# Tuning a minibinder against a LOB domain-containing protein

The target is a LOB domain-containing protein from the lamiids, a group of flowering plants, and the sequence used here may cover just one domain.

Target sequence: MDSSSSSTYSSPCAACKFLRRKCLPGCIFAPYFPPEEPQKFANVHKIFGASNVSKLLKELLPDQREDAVCSLAYEAEARVRDPVYGCIGAISYLQRQVDRLEKELDAANTDLMIQAATTASKDVFKRRTAGPFNRI

The binding site lies on target helices between Ile47 and Leu105. A 77-residue minibinder meets it with its first and third helices.

Starting binder: MSSELKALKELIKEAKELMKELEEIVKKLPPDEADRKAEELMAKFFNEAASKGLSPYIPLFARTFKSFILYVKLKNN

A model of the two together, with the target as the first chain:
């Protein structure tokens, strides 16, 4: 009836669960994609593909793999949210914010210069007394 | 405040130039040499950011550079 309950296979890792395959001992994904984090693998699979990730992890020394998975998951999550730029988009966003703030500062400085010129013009106008104003 | 914006603007420019260099390093050098040089260049960048009082931005740049390197490696394979 329920053959999975009589098996020694308790929980496939998130990758094997997603790929609908048996999670065997020595699975390259199992240490880094726990079943408690299904979205982590789903994102990485969508952006990079399981075959590419498996190939990368096999080329890395075991002590390098966890950081590599962290970086792949970071990029994958970013590209789900921003398909064009991924995590590079954070740099572009920061650049746009700096450009916006510069424009606001330039505008504020221009307003101060205009206010100073208007004040000087207003003082000259007062000294010419309450006669007709001579602009338009 | 405008000196902080100027420093951050220059740091962003340097970050974009560094990413171009990181891409070339990953594409052109043997993997061990590419990793060593990339870490050296990133460390130099982070030290500069800290000296300019821009330490709060270092985690953003660090993850971005590392993730970009891996993206380039995977797309070139």
């Amino acid at each position: 009836m329920d053959s999975s309950s009589s098996s020694t296979y308790s929980s496939p890792c998130a990758a094997c669960k997603f790929l609908r395959r048996k999670c065997l001992p020595g699975c390259i994904f199992a240490p880094y994609f726990p079943p408690e984090e299904p979205q982590k693998f789903a994102n990485v699979h969508k952006i990079f593909g399981a075959s590419n990730v498996s190939k990368l992890l096999k080329e890395l020394l075991p002590d390098q793999r966890e950081d590599a998975v962290c970086s792949l998951a970071y990029e994958a999550e970013a590209r789900v949210r921003d398909p064009v730029y991924g995590c590079i988009g954070a740099i572009s966003y920061l650049q746009r914010q700096v450009d916006r703030l510069e424009k606001e500062l330039d505008a504020a400085n221009t307003d101060l210069m205009i206010q100073a010129a208007t004040t000087a013009s207003k003082d000259v106008f007062k000294r010419r007394t309450a006669g007709p104003f001579n602009r338009i | 405040m405008s000196s902080e914006l100027k420093a951050l603007k220059e740091l962003i420019k340097e970050a974009k130039e560094l990413m171009k260099e990181l891409e070339e390093i990953v594409k052109k050098l043997p993997p061990d040499e590419a990793d060593r040089k990339a870490e050296e260049l990133m460390a130099k960048f982070f030290n500069e950011a800290a000296s300019k009082g821009l330490s709060p931005y270092i985690p953003l740049f660090a993850r971005t550079f590392k993730s970009f390197i891996l993206y380039v490696k995977l797309k070139n394979n």

Every structure and outcome here is computed, and none has been measured. Each mutant is made from the best design so far, called the incumbent, and compared with it.

## L74D

Problem: Binder Leu74, on helix 3, rests against target Phe48, Asn52 and Leu56. What happens when it becomes aspartate?

Solution: The mutant is a poorer predicted binder and is dropped. It cannot be placed reliably on the target, possibly because a charge is costly to bury beside nonpolar side chains.

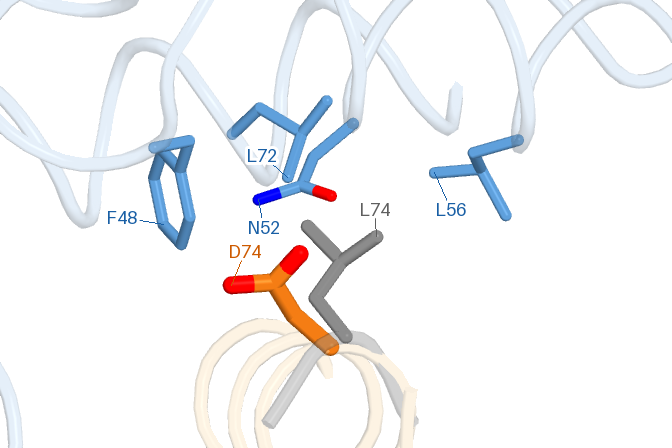
L74D overlaid on the incumbent's pose, with the old side chain gray, the new one orange, and target Phe48, Asn52, Leu56 and Leu72 blue. Dashes in these pictures mark polar contacts in a single prediction; some don't hold up in repeat predictions, and the text doesn't count them.

## L5V

Problem: Binder Leu5, early in helix 1, touches target Leu101. How does the shorter valine fare?

Solution: Predicted affinity is about the same, so the incumbent stays. Valine touches target Glu102 instead, perhaps trading one peripheral contact for another.

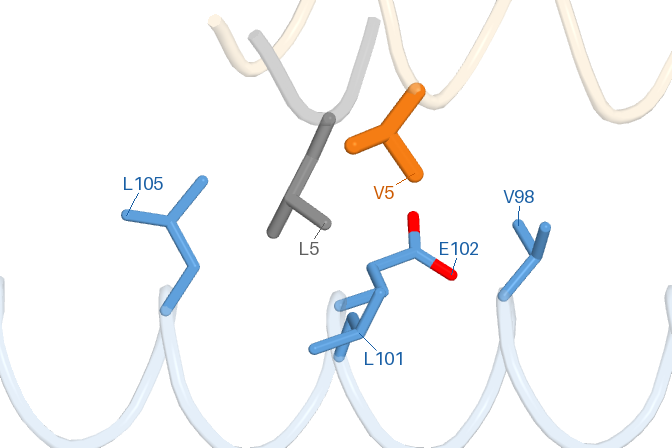
L5V beside target Val98, Leu101, Glu102 and Leu105.

## L8F

Problem: Binder Leu8, on helix 1, meets target Val98. What does a swap to phenylalanine do?

Solution: The predicted effect is neutral, and leucine remains. The ring meets the same valine, so its extra bulk apparently finds nothing new to cover.

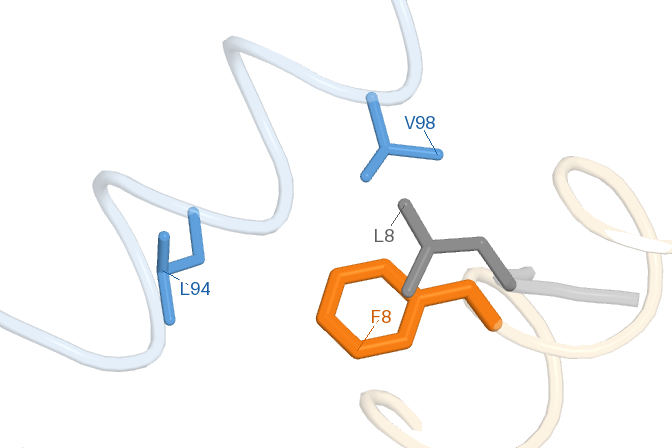
L8F with target Leu94 and Val98.

## Y71F

Problem: Binder Tyr71, on helix 3, lies against target Phe48, Glu75 and Arg79. What if it loses its hydroxyl and becomes phenylalanine?

Solution: Predicted affinity hardly moves, and tyrosine stays. Phenylalanine keeps the same partners, suggesting that the ring matters more than the hydroxyl.

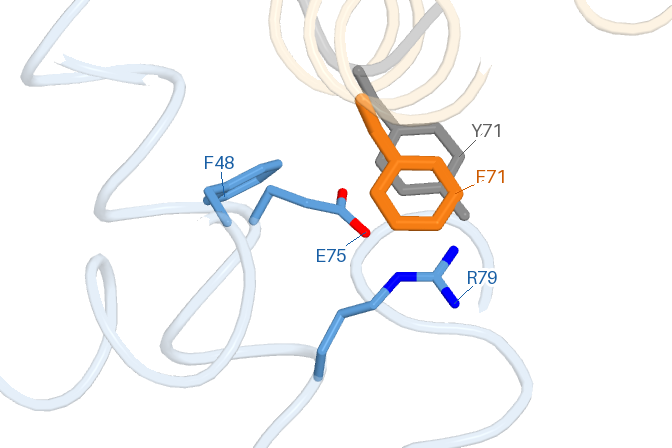
Y71F among target Phe48, Glu75 and Arg79.

## L60V and R63E

Problem: On binder helix 3, Leu60 grazes target Tyr74 and Leu94. Binder Arg63 forms a salt bridge with target Asp67, hydrogen-bonds to Ser71 and leans on Tyr74. How do valine at 60 and glutamate at 63 compare?

Solution: The predicted effect is negative, and neither swap is kept. No reliable binding arrangement emerges. Repulsion between the new glutamate and target Asp67 is a plausible cause, but the two swaps cannot be judged separately.

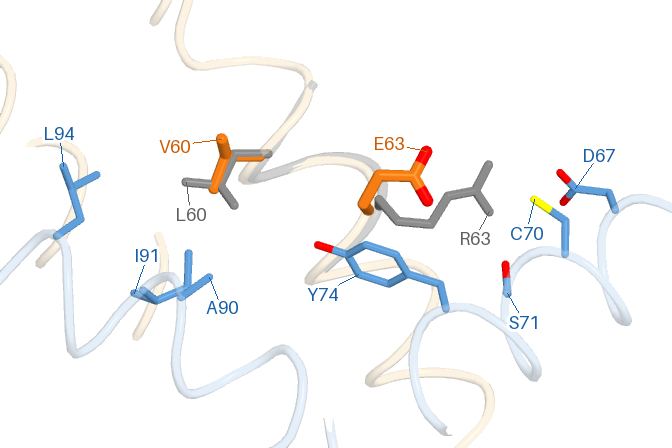
L60V and R63E overlaid on the incumbent's pose, near target Asp67, Ser71, Tyr74 and Leu94.

## K16F

Problem: Binder Lys16, on helix 1, touches target Ile91. What follows when phenylalanine replaces it?

Solution: This mutant is a far better predicted binder and becomes the incumbent. The ring contacts target Ile91 and Ser92, while binder Leu60 also settles against Ile91 and binder Leu5 reaches target Val98. An uncharged ring probably covers the nonpolar isoleucine better than lysine does.

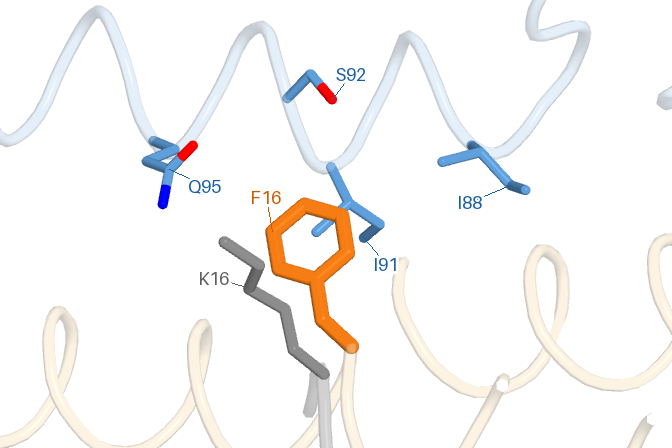
K16F facing target Ile88, Ile91, Ser92 and Gln95.

## S67V

Problem: Binder Ser67, on helix 3, sits against target Ser71 and hydrogen-bonds to its backbone. What is the effect of valine here?

Solution: Predicted affinity is far lower, so serine stays. The mutant's position on the target is uncertain. Valine's side chain cannot make the hydrogen bond, and its added bulk may crowd the closely spaced helices.

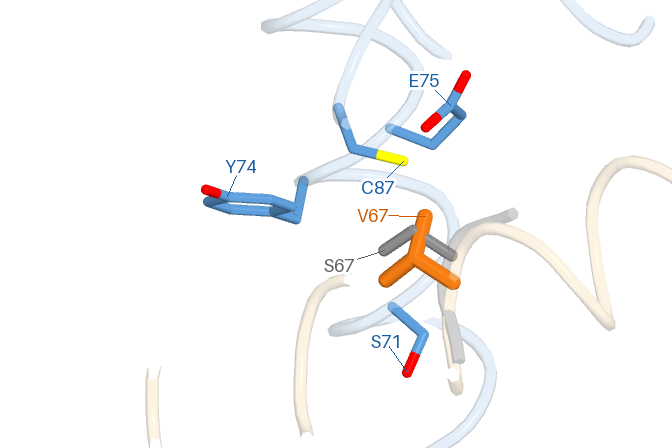
S67V near target Ser71, Tyr74, Glu75 and Cys87.

## F68H and Y71W

Problem: On helix 3, binder Phe68 contacts target Ile88. Binder Tyr71 touches target Phe48, Glu75 and Arg79, now with a hydrogen bond to the arginine. What do histidine at 68 and tryptophan at 71 bring?

Solution: The predicted effect is positive, and both swaps join K16F in the incumbent. Tryptophan keeps tyrosine's neighbours, loses the hydrogen bond and reaches target Ile47. Histidine only brushes target Glu75, Cys87 and Ile88. The broader ring at 71 could explain the gain, but neither swap can be credited alone.

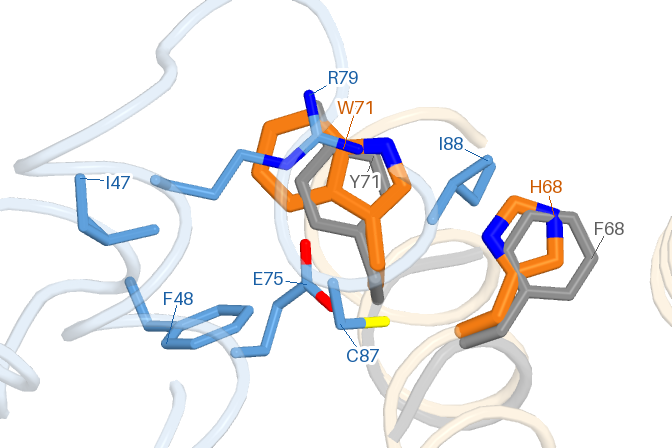
F68H and Y71W with target Ile47, Phe48, Glu75, Arg79, Cys87 and Ile88.

## K9Q

Problem: Binder Lys9, on helix 1, forms salt bridges with target Asp99 and Glu102. How does uncharged glutamine compare?

Solution: The mutant is a comparable predicted binder and is not adopted. Glutamine hydrogen-bonds to target Asp99, and binder Lys6 and Phe16 pick up contacts with target Glu102 and Gln95, respectively. These may compensate, or the salt bridges may contribute little.

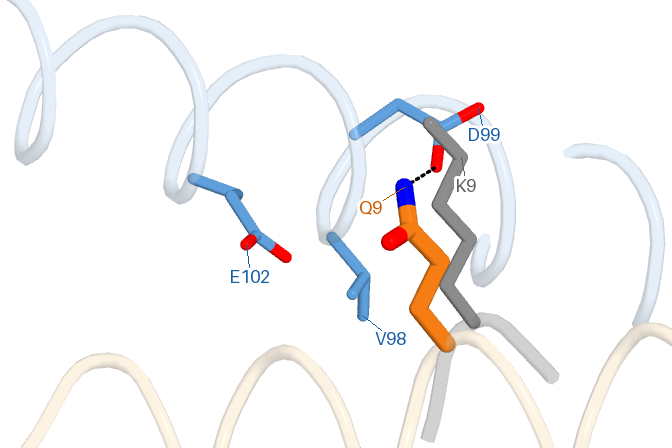
K9Q beside target Val98, Asp99 and Glu102.

## F16E

Problem: Binder Phe16 covers target Ile91 and Ser92. What happens with glutamate in its place?

Solution: Predicted affinity is lower, and phenylalanine remains. Glutamate retains only the Ile91 contact. Like the original lysine, it probably suits this largely nonpolar patch less well than a ring does.

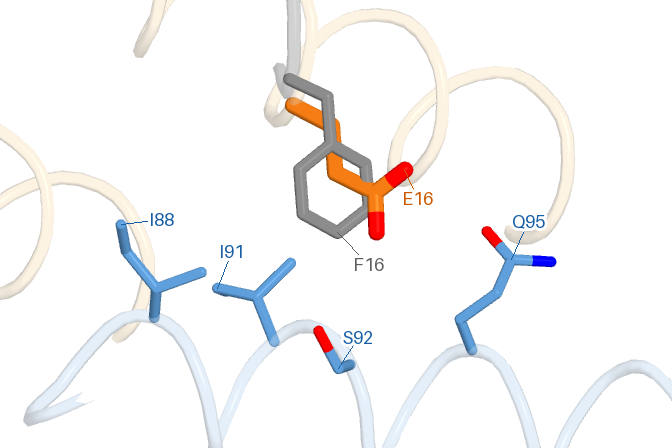
F16E facing target Ile88, Ile91, Ser92 and Gln95.

## W71D

Problem: Binder Trp71 spans target Ile47, Phe48, Glu75 and Arg79. How does aspartate fare there?

Solution: The result is a far poorer predicted binder, which is discarded. Aspartate forms a salt bridge with target Arg79 but sits near the like charge of Glu75. That repulsion and the lost ring contacts likely outweigh the new pairing.

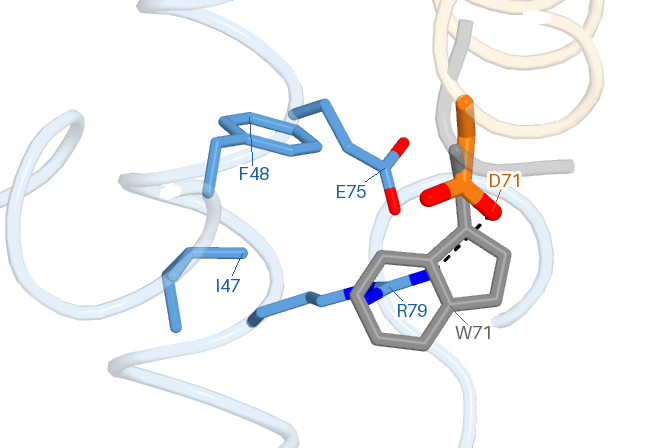
W71D among target Ile47, Phe48, Glu75 and Arg79.

## F16P and L60F

Problem: Binder Phe16 touches target Ile91 and Ser92, and binder Leu60 meets the same isoleucine. What if they become proline and phenylalanine, respectively?

Solution: Together they have a negative predicted effect, so the incumbent stands. Proline touches only target Ile91, while the ring at 60 reaches Ile91 and Leu94. Proline is the likelier cause, since it removes an aromatic surface and tends to disrupt helices, though this mutant cannot settle the matter.

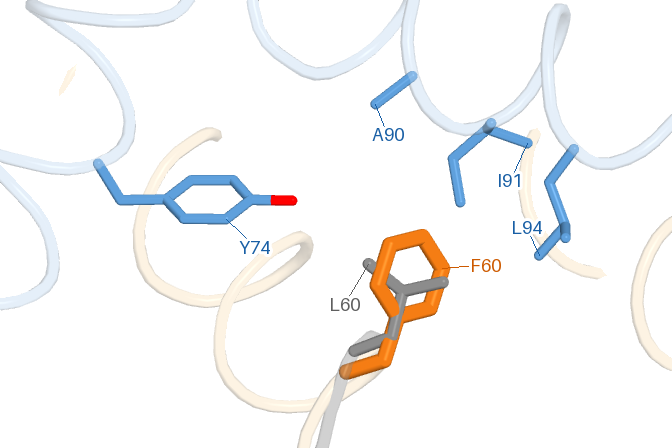
L60F near target Tyr74, Ala90, Ile91 and Leu94.

## T64V

Problem: Binder Thr64, on helix 3, lies against target Cys87 and Ile91. What does valine, with a methyl in place of the hydroxyl, change?

Solution: Predicted affinity is higher, and T64V enters the incumbent. Valine keeps both contacts and adds target Tyr74. A nonpolar side chain of similar shape probably avoids the cost of burying a hydroxyl.

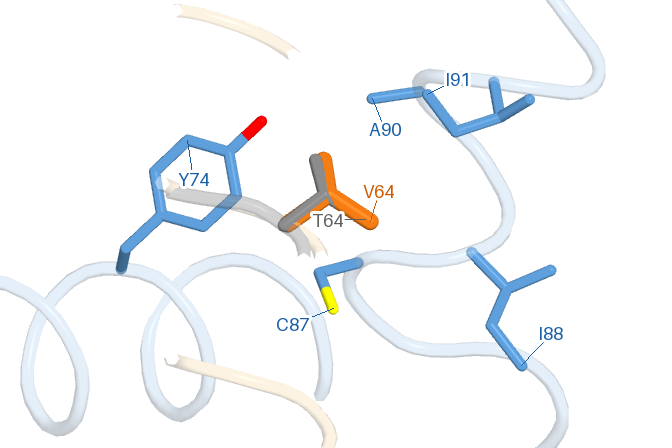
T64V with target Tyr74, Cys87, Ile88, Ala90 and Ile91.

## S67V and W71E

Problem: Binder Ser67 hydrogen-bonds to the backbone of target Ser71 and now touches Glu75 and Cys87 too. Binder Trp71 covers target Ile47, Phe48, Glu75 and Arg79. What comes of valine at 67 with glutamate at 71?

Solution: The predicted effect is strongly negative, and both swaps are dropped. Valine keeps serine's neighbours without the hydrogen bond. Glutamate touches target Phe48 and pairs with Arg79, but misses Ile47 and Glu75. Binder Arg63 also loses its salt bridge to target Asp67. Both swaps may contribute, given the results for S67V and W71D.

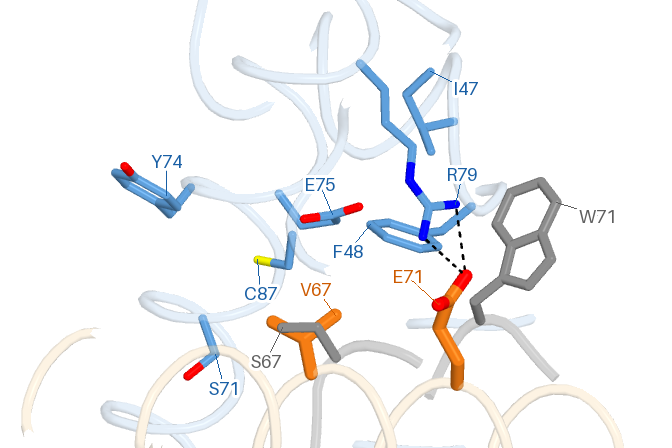
S67V and W71E near target Ile47, Phe48, Ser71, Glu75, Arg79 and Cys87.

## L60F

Problem: Binder Leu60 rests on target Ile91. What does phenylalanine do here as the only swap?

Solution: Predicted affinity is essentially level, and leucine stays. The ring adds target Ala90 and Leu94, but binder Tyr57 loses its contact with Leu94, so the changes may cancel. This points to proline as the liability in the F16P and L60F pair, although the incumbent has since gained T64V.

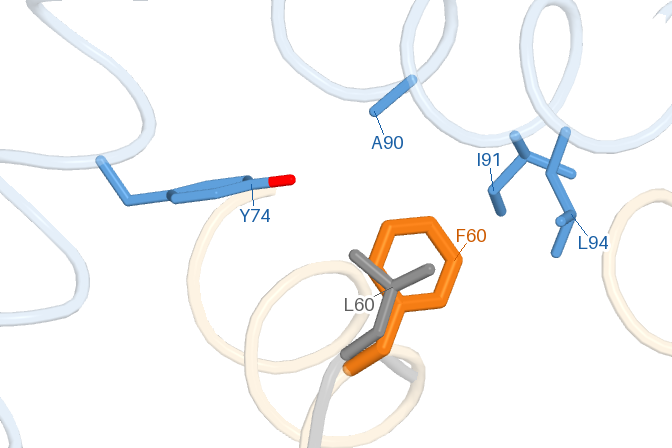
L60F beside target Tyr74, Ala90, Ile91 and Leu94.

## L74F

Problem: Binder Leu74 now contacts just target Phe48. How does phenylalanine compare?

Solution: The mutant is a similar predicted binder, so the incumbent holds. The ring also meets only Phe48. Taken with L74D, this suggests that nonpolar character matters more here than exact shape.

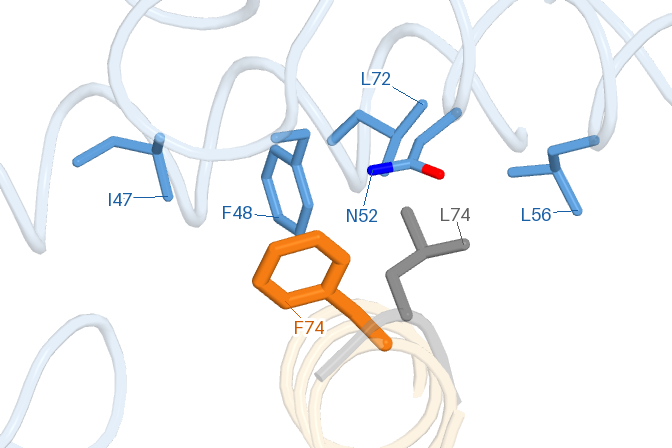
L74F with target Ile47, Phe48, Asn52, Leu56 and Leu72.

## The design with K16F, T64V, F68H and Y71W

The overall best design carries these four swaps. It is a far better predicted binder than the start, and its interface is modelled with confidence.

Final binder: MSSELKALKELIKEAFELMKELEEIVKKLPPDEADRKAEELMAKFFNEAASKGLSPYIPLFARVFKSHILWVKLKNN

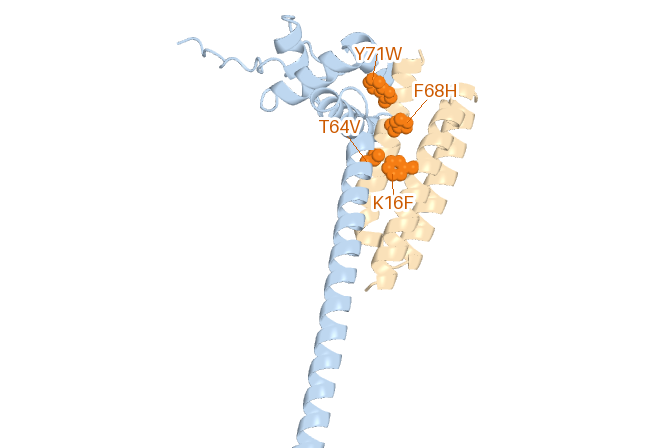
The final complex, with the target pale blue, the binder pale orange, and the side chains from K16F, T64V, F68H and Y71W as orange spheres.

## What this target wants from a binder

The predictions favor nonpolar cover around target Ile91, supplied by an aromatic ring at binder position 16 and valine at 64. They also favor a ring at binder position 71, against target Phe48, Glu75 and Arg79. Tyrosine and phenylalanine do about equally well there, and tryptophan does better when accompanied by histidine at 68. Binder position 74 accepts leucine or phenylalanine.

Among polar contacts, the predictions favor keeping binder Ser67, with its hydrogen bond to the target backbone, and less certainly binder Arg63, opposite target Asp67. The single swaps tried at binder positions 5, 8, 9 and 60 make little predicted difference.

On the binder, the predictions argue against charge or probably proline at 16, valine at 67, and acidic residues at 71, 74 and perhaps 63. At 71, that holds even when the acid forms a salt bridge.